Nanobody design against a polymerase nucleotidyl transferase domain

The target is a polymerase nucleotidyl transferase domain-containing protein from Alphaproteobacteria.

Target sequence: MTRDEVVAALRLHAELFTRFGVKGASLFGSVVRDEAKPMSDVDLMVEFLPGQPGGLFRYVELKHALEGVLGRPVDLITKNNIKPRLKERILAECLPVFGDEVCEA

Starting nanobody, numbered sequentially rather than by an antibody scheme: QVQLVESGGGLVQAGGSLRLSCAASGRISDNFILGWFRQAPGKERDIVAAIDVANNEPYYADSVKGRFTISRDNAKNTVYLQMNSLKPEDTAVYYCNAVRMRIDDERGYSSWGQGTQVTVSS

This is the structural model for those sequences.
Amino acid sequence: MTRDEVVAALRLHAELFTRFGVKGASLFGSVVRDEAKPMSDVDLMVEFLPGQPGGLFRYVELKHALEGVLGRPVDLITKNNIKPRLKERILAECLPVFGDEVCEA
Amino acid sequence: QVQLVESGGGLVQAGGSLRLSCAASGRISDNFILGWFRQAPGKERDIVAAIDVANNEPYYADSVKGRFTISRDNAKNTVYLQMNSLKPEDTAVYYCNAVRMRIDDERGYSSWGQGTQVTVSS
Repeated sequence: MTRDEVVAALRLHAELFTRFGVKGASLFGSVVRDEAKPMSDVDLMVEFLPGQPGGLFRYVELKHALEGVLGRPVDLITKNNIKPRLKERILAECLPVFGDEVCEA
Repeated sequence: QVQLVESGGGLVQAGGSLRLSCAASGRISDNFILGWFRQAPGKERDIVAAIDVANNEPYYADSVKGRFTISRDNAKNTVYLQMNSLKPEDTAVYYCNAVRMRIDDERGYSSWGQGTQVTVSS
């Protein structure tokens, strides 16, 4: 899948983000650079509304639902779980796909 | 790249016990949780239990709380699922997989294994 195909699929199914309490979501990594291989994970960074998604299992459910939408593995992370040494690199290649901006430092 | 392999399934009577093992080919970093999942015939794969590698904190689905216990043996790079008081509803193929919680240079484990069959007869 190309970058544009991934963005289109995520925007078509934006209700998933709302259902799981996602405040904002952005792509990063090889898909944003249009360097994704057929078996590459789709890298997606999310920020949740306070108290969301309501536990670890809801987080995993969101991950699996996104994989169903994209037909590809999804590497789902939260902004707060990015190691400091990688943060600048990830934010530089960040592409918003839902809700509030999560790409800012 | 680390591989995860499930074992320990079998046929057991209702009320019985089984212990599943998830053997890793090497160390799993603290960027992941390790989860046990199950898929019954005609149903979607659901998470059953998980353990956060960073702090060894366990999590359980409501349907298995008090009956199942997840644990780790770091020396053997193995995660266990002790299943007690088994019910016919627990019949499923059980899978072990890692879910990335923190990004680092290390990539996650994206492939599902063959799993291990658990059959609970009434």

All structures and binding effects here are computed predictions, not laboratory measurements.

1. What does p.Val99Tyr do in the binder's CDR3? Prediction: the mutant ranks lower than the starting design. Valine rests against target Val60 and Lys63, whereas the tyrosine mutant cannot be placed reliably. The ring may be too bulky here, and the change is dropped.

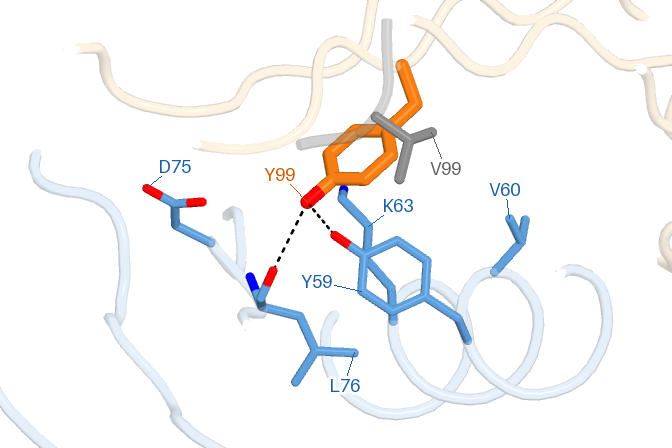
The p.Val99Tyr change near target Val60 and Lys63, with the old side chain gray, the new one orange and target residues blue. In every panel, a dashed line is a polar contact in that particular model; the text goes by what most predictions agree on, which may be fewer bonds.

2. How does p.Arg100Thr, next along CDR3, fare? Prediction: it ranks far worse and is discarded. Arginine forms a salt bridge with target Asp75 and lies against Ile77. Short, neutral threonine cannot supply that charge, which may explain why no dependable binding mode emerges.

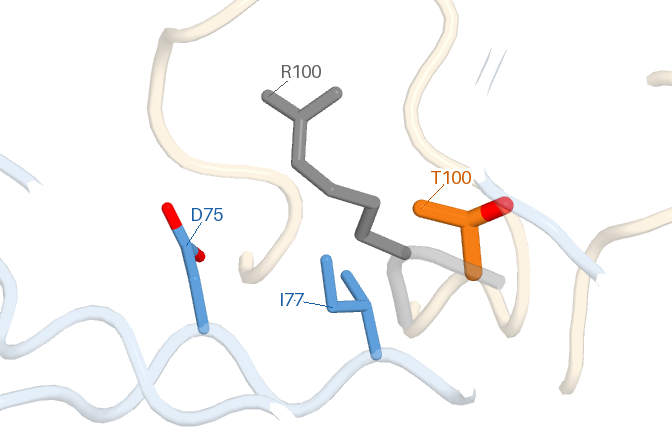
The p.Arg100Thr change with target Asp75 and Ile77.

3. What follows from p.Ile103His in CDR3? Prediction: the effect is positive, and this mutant becomes the working design. Isoleucine sits among target Phe28, Ile77, Ile82 and Ile90, with a backbone hydrogen bond to Asn81; histidine only grazes Lys83. The nanobody shifts, bringing its Ile33, Ile47 and Ala50 against target Val60, Glu61 and Phe57 respectively, while its Arg100 loses the salt bridge. The gain probably comes from this repositioning more than from histidine's own contacts.

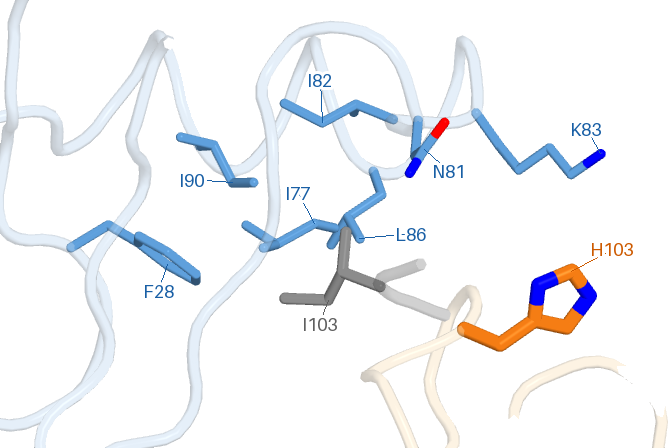
The p.Ile103His change with target Phe28, Ile77, Ile82, Lys83 and Ile90.

4. What happens with p.Arg102Gln in CDR3? Prediction: affinity decreases sharply, so arginine stays. In the shifted pose, Arg102 touches target Phe28 and forms salt bridges with Asp43 and Asp75. Glutamine is polar but uncharged, and the mutant's placement becomes uncertain, suggesting that this acidic patch needs a positive partner.

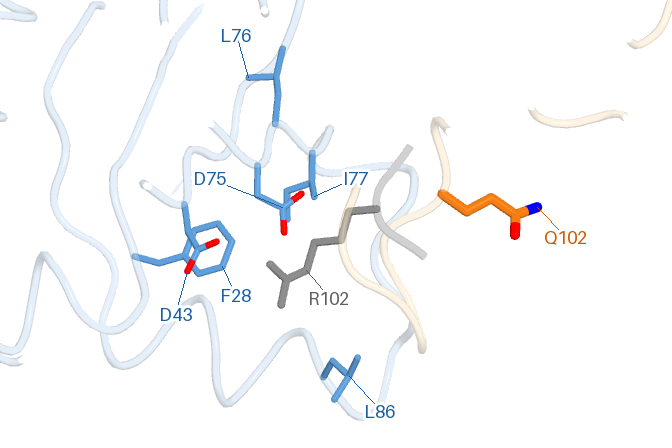
The p.Arg102Gln change with target Phe28, Asp43 and Asp75.

5. How does p.Val99Ser compare with the working design? Prediction: it ranks much lower and is set aside. Valine's methyl groups offer a nonpolar surface to target Val60 and Lys63. Serine may be too small to fill that space, and the model finds no convincing pose.

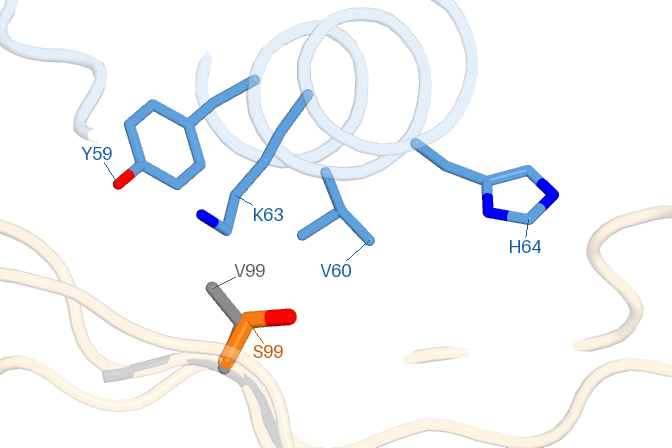
The p.Val99Ser change with target Tyr59, Val60, Lys63 and His64.

6. What is the effect of p.Asp52Val in CDR2? Prediction: negative, so the working design is unchanged. Both side chains contact target Leu56, and binder Val99 gains a contact with target Tyr59. A nonpolar residue might be expected to suit a leucine neighbor, so the contacts do not explain the decline.

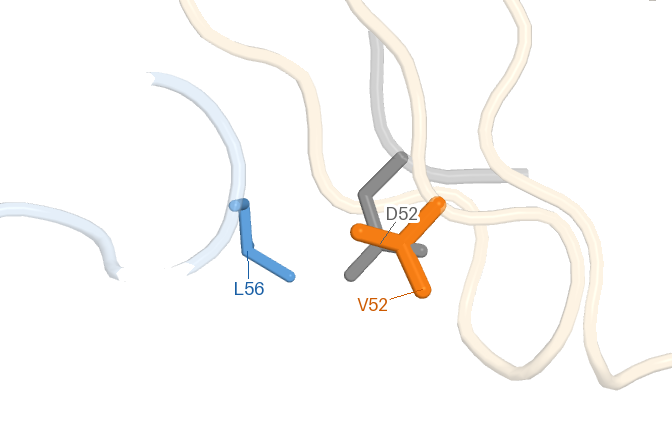
The p.Asp52Val change with target Leu56.

7. Where does p.Val99Thr rank? Prediction: higher, and it joins the working design. Threonine keeps valine's contacts with target Val60 and Lys63 and adds Tyr59. Backbone hydrogen bonds also appear between binder Arg45 and target His64, and between binder Arg102 and target Tyr59. Threonine seems to preserve a compact, branched shape, while its hydroxyl may suit the partly polar surroundings.

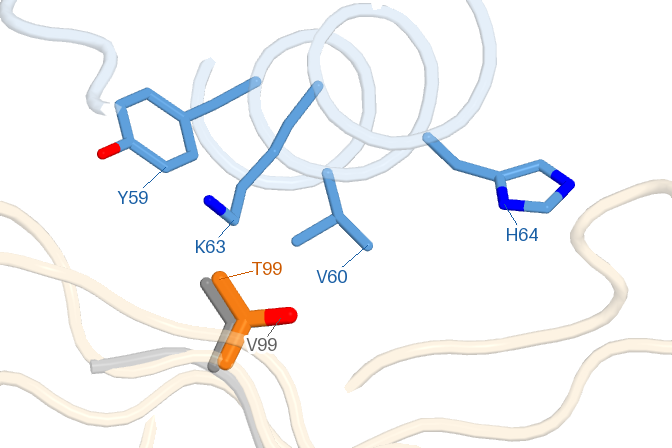
The p.Val99Thr change with target Tyr59, Val60 and Lys63.

8. What does p.Arg102Gly do? Prediction: it strongly destabilizes the complex and is rejected. The backbone hydrogen bond to target Tyr59 survives, but the salt bridges to Asp43 and Asp75 vanish, as does the packing against Asp75 and Ile77. Arginine's nearness to the like-charged target Arg89 appears a small price for those interactions.

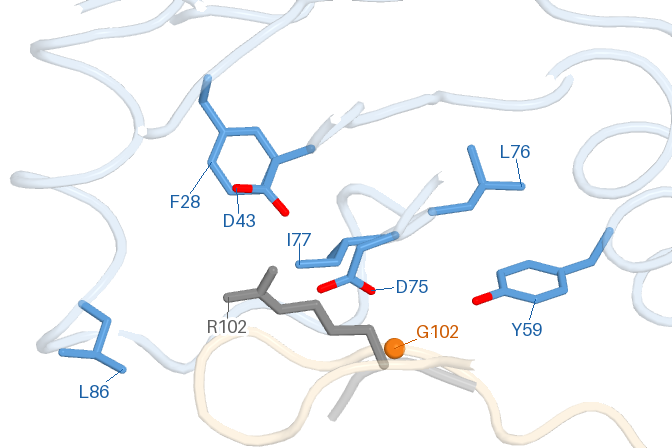
The p.Arg102Gly change with target Asp43, Tyr59, Asp75 and Ile77.

9. How does p.Asp52Ile fare in CDR2? Prediction: affinity increases, and the change is carried forward. Aspartate touches only target Leu56, while isoleucine also reaches Phe57. Binder His103 gains a backbone hydrogen bond with target Lys83, though binder Arg102 loses its salt bridge to Asp43. Isoleucine's extra length may be what valine lacked, although the two are tested in different working designs.

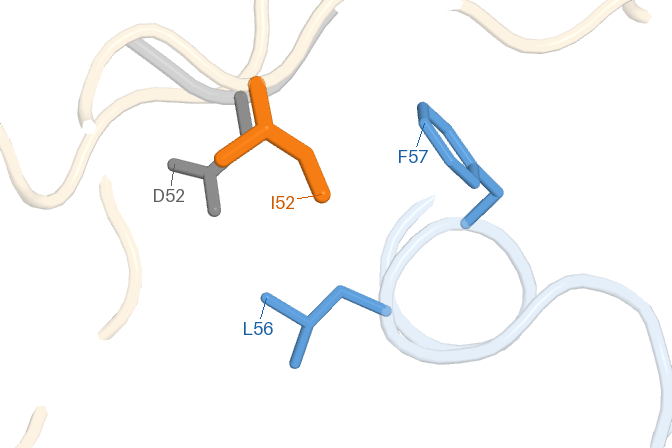
The p.Asp52Ile change with target Leu56 and Phe57.

10. What comes of p.Asp105Glu in CDR3? Prediction: this mutant ranks better and takes over as the working design. Either acid pairs with target Arg89, but the longer glutamate may let the loop settle differently. Binder Arg102 regains its bridge to target Asp43, and binder Asp104 hydrogen-bonds to the backbone of target Asn81 and Lys83. In exchange, binder His103 gives up its backbone bond to Lys83, and binder Arg107 no longer packs against target Asp41.

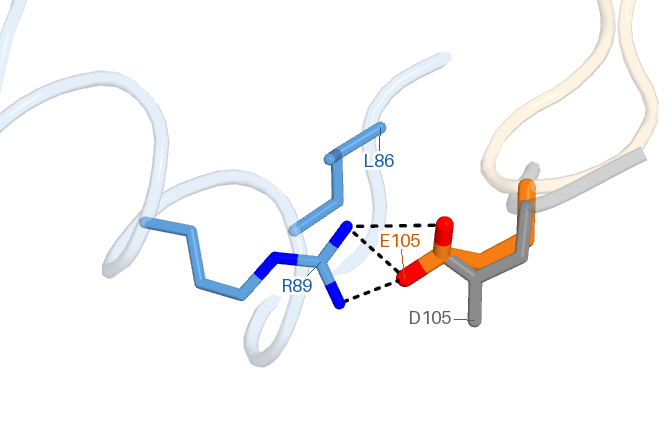
The p.Asp105Glu change with target Leu86 and Arg89.

11. What happens with p.Asn97Arg at the base of CDR3? Prediction: the effect is strongly negative, and asparagine stays. Asparagine just brushes target Val60, while arginine reaches Glu67 to form a salt bridge. However, binder Thr99 loses target Tyr59 and Val60, and binder Arg45 stops packing against His64. The large side chain probably disturbs more than its new ion pair repays.

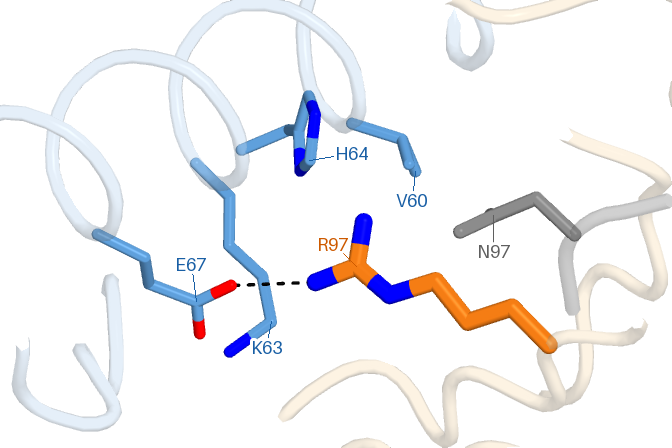
The p.Asn97Arg change with target Val60, His64 and Glu67.

12. How does p.Tyr59Phe in the binder's CDR2 rank? Prediction: about level with the working design, which keeps tyrosine. Removing the hydroxyl costs the contact with target Gly54, but the ring still lies against Phe57. The hydroxyl therefore appears to contribute little.

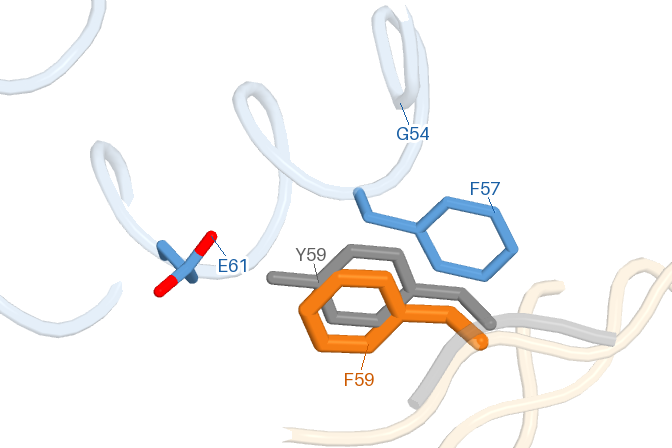
The binder's p.Tyr59Phe change with target Gly54 and Phe57.

13. What is the effect of p.Arg102Met? Prediction: affinity decreases steeply, and the change is not kept. Methionine retains the packing on target Asp75 and Ile77 and the backbone bond to Tyr59, but cannot form the salt bridges. Binder Asp104 also loses its hold on target Asn81, Lys83 and Leu86. Taken with glutamine and glycine, this suggests that a long side chain is not enough without the charge.

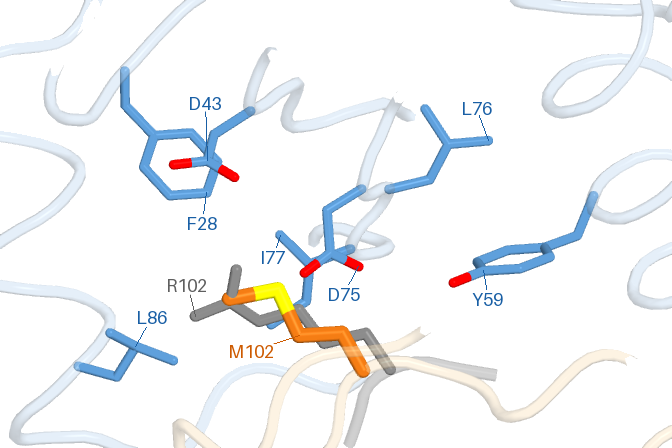
The p.Arg102Met change with target Asp43, Tyr59, Asp75 and Ile77.

14. What does p.Tyr59Met do in the binder's CDR2? Prediction: it destabilizes the complex, so tyrosine remains. Methionine trades target Gly54 for Leu56 and still touches Phe57. Binder Ile47 gains target Phe57 and Val60, but binder Ile33 and Ile52 lose Phe57, and binder Thr99 loses target Tyr59. Since phenylalanine is tolerated, a rigid ring may help organize this cluster.

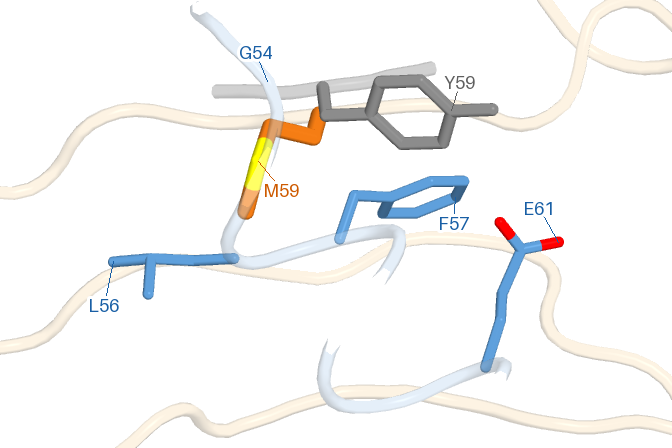
The binder's p.Tyr59Met change with target Gly54, Leu56 and Phe57.

15. How does p.Ile33Val in CDR1 compare? Prediction: the mutant ranks worse and is left behind. Isoleucine spans target Leu56, Phe57 and Val60, whereas the shorter valine misses Leu56. Farther away, binder Asp104 loses its contacts with target Asn81, Lys83 and Leu86, though binder His103 recovers a backbone bond to Lys83. Less complete filling of the hydrophobic patch is a likely cause.

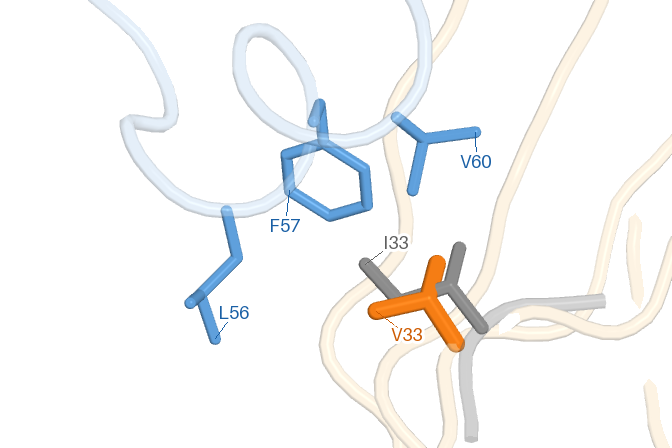
The p.Ile33Val change with target Leu56, Phe57 and Val60.

16. What follows from p.Thr99Leu? Prediction: a large negative effect, so threonine is retained. Leucine still meets target Val60 and Lys63 but loses Tyr59. Binder Ile33 parts from target Phe57, and the backbone bonds from binder Arg102 to target Tyr59 and from binder Asp104 to target Asn81 disappear. With tyrosine and serine also disfavored, the site seems to prefer a small side chain branched at the beta carbon.

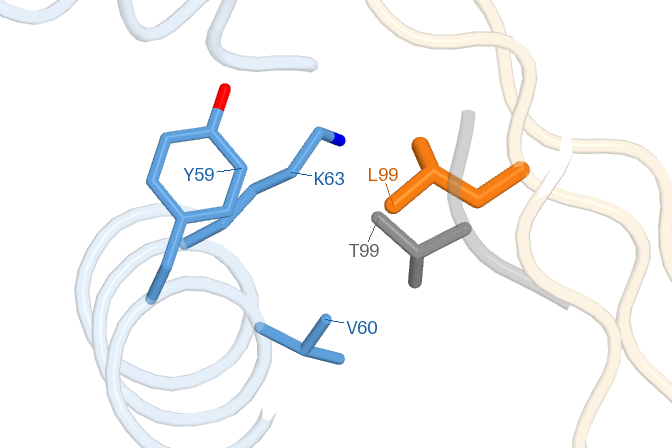
The p.Thr99Leu change with target Tyr59, Val60 and Lys63.

17. Where does p.Arg107His in CDR3 rank? Prediction: essentially alongside the working design, which keeps arginine. Salt bridges to target Asp41, Asp43 and Asp75 give way to a hydrogen bond with Asp75. The contacts do not explain why this costs so little, though binder Arg102 may already satisfy much of the acidic patch.

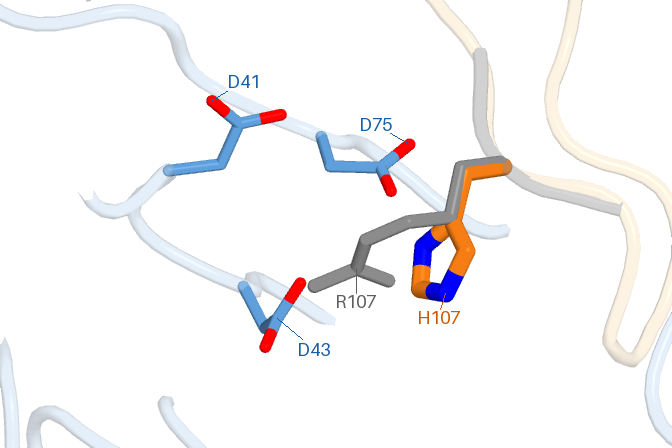
The p.Arg107His change with target Asp41, Asp43 and Asp75.

The best design overall carries p.Asp52Ile/p.Val99Thr/p.Ile103His/p.Asp105Glu. It ranks far higher than the start, and its interface is predicted with confidence.

Final sequence: QVQLVESGGGLVQAGGSLRLSCAASGRISDNFILGWFRQAPGKERDIVAAIIVANNEPYYADSVKGRFTISRDNAKNTVYLQMNSLKPEDTAVYYCNATRMRHDEERGYSSWGQGTQVTVSS

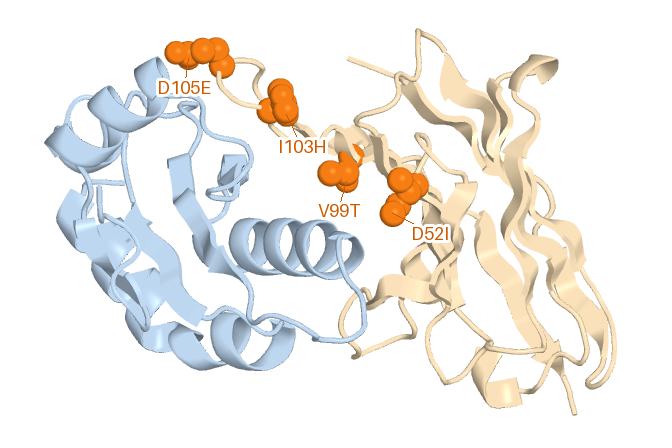
The whole final complex, with the target pale blue, the binder pale orange and the side chains that differ from the start as orange spheres.

What does this target want from a binder? On the helical face formed by target Leu56, Phe57, Tyr59 and Val60, the predictions favor closely fitted packing: isoleucine at binder positions 33 and 52, an aromatic ring at 59 and a compact, beta-branched residue at 99, preferably threonine. Framework residues Phe37, Arg45 and Trp112 of the binder extend the modelled interface to target His64.

Against target Asp43 and Asp75, the predictions strongly favor arginine at binder position 102, while 107 also tolerates histidine. Between them, histidine at 103 is favored over isoleucine, Asp104 bonds to the target backbone at Asn81 and Lys83, and glutamate at 105 is the preferred partner for target Arg89.

The predictions argue against removing the charge at binder position 102, placing valine at 33 or 52, replacing the ring at 59 with methionine, or moving to a larger or smaller side chain at 99. Threonine at 100 is disfavored too, though it is tested only in the starting design. They also warn against gaining a salt bridge at the expense of neighboring packing, as arginine does at 97.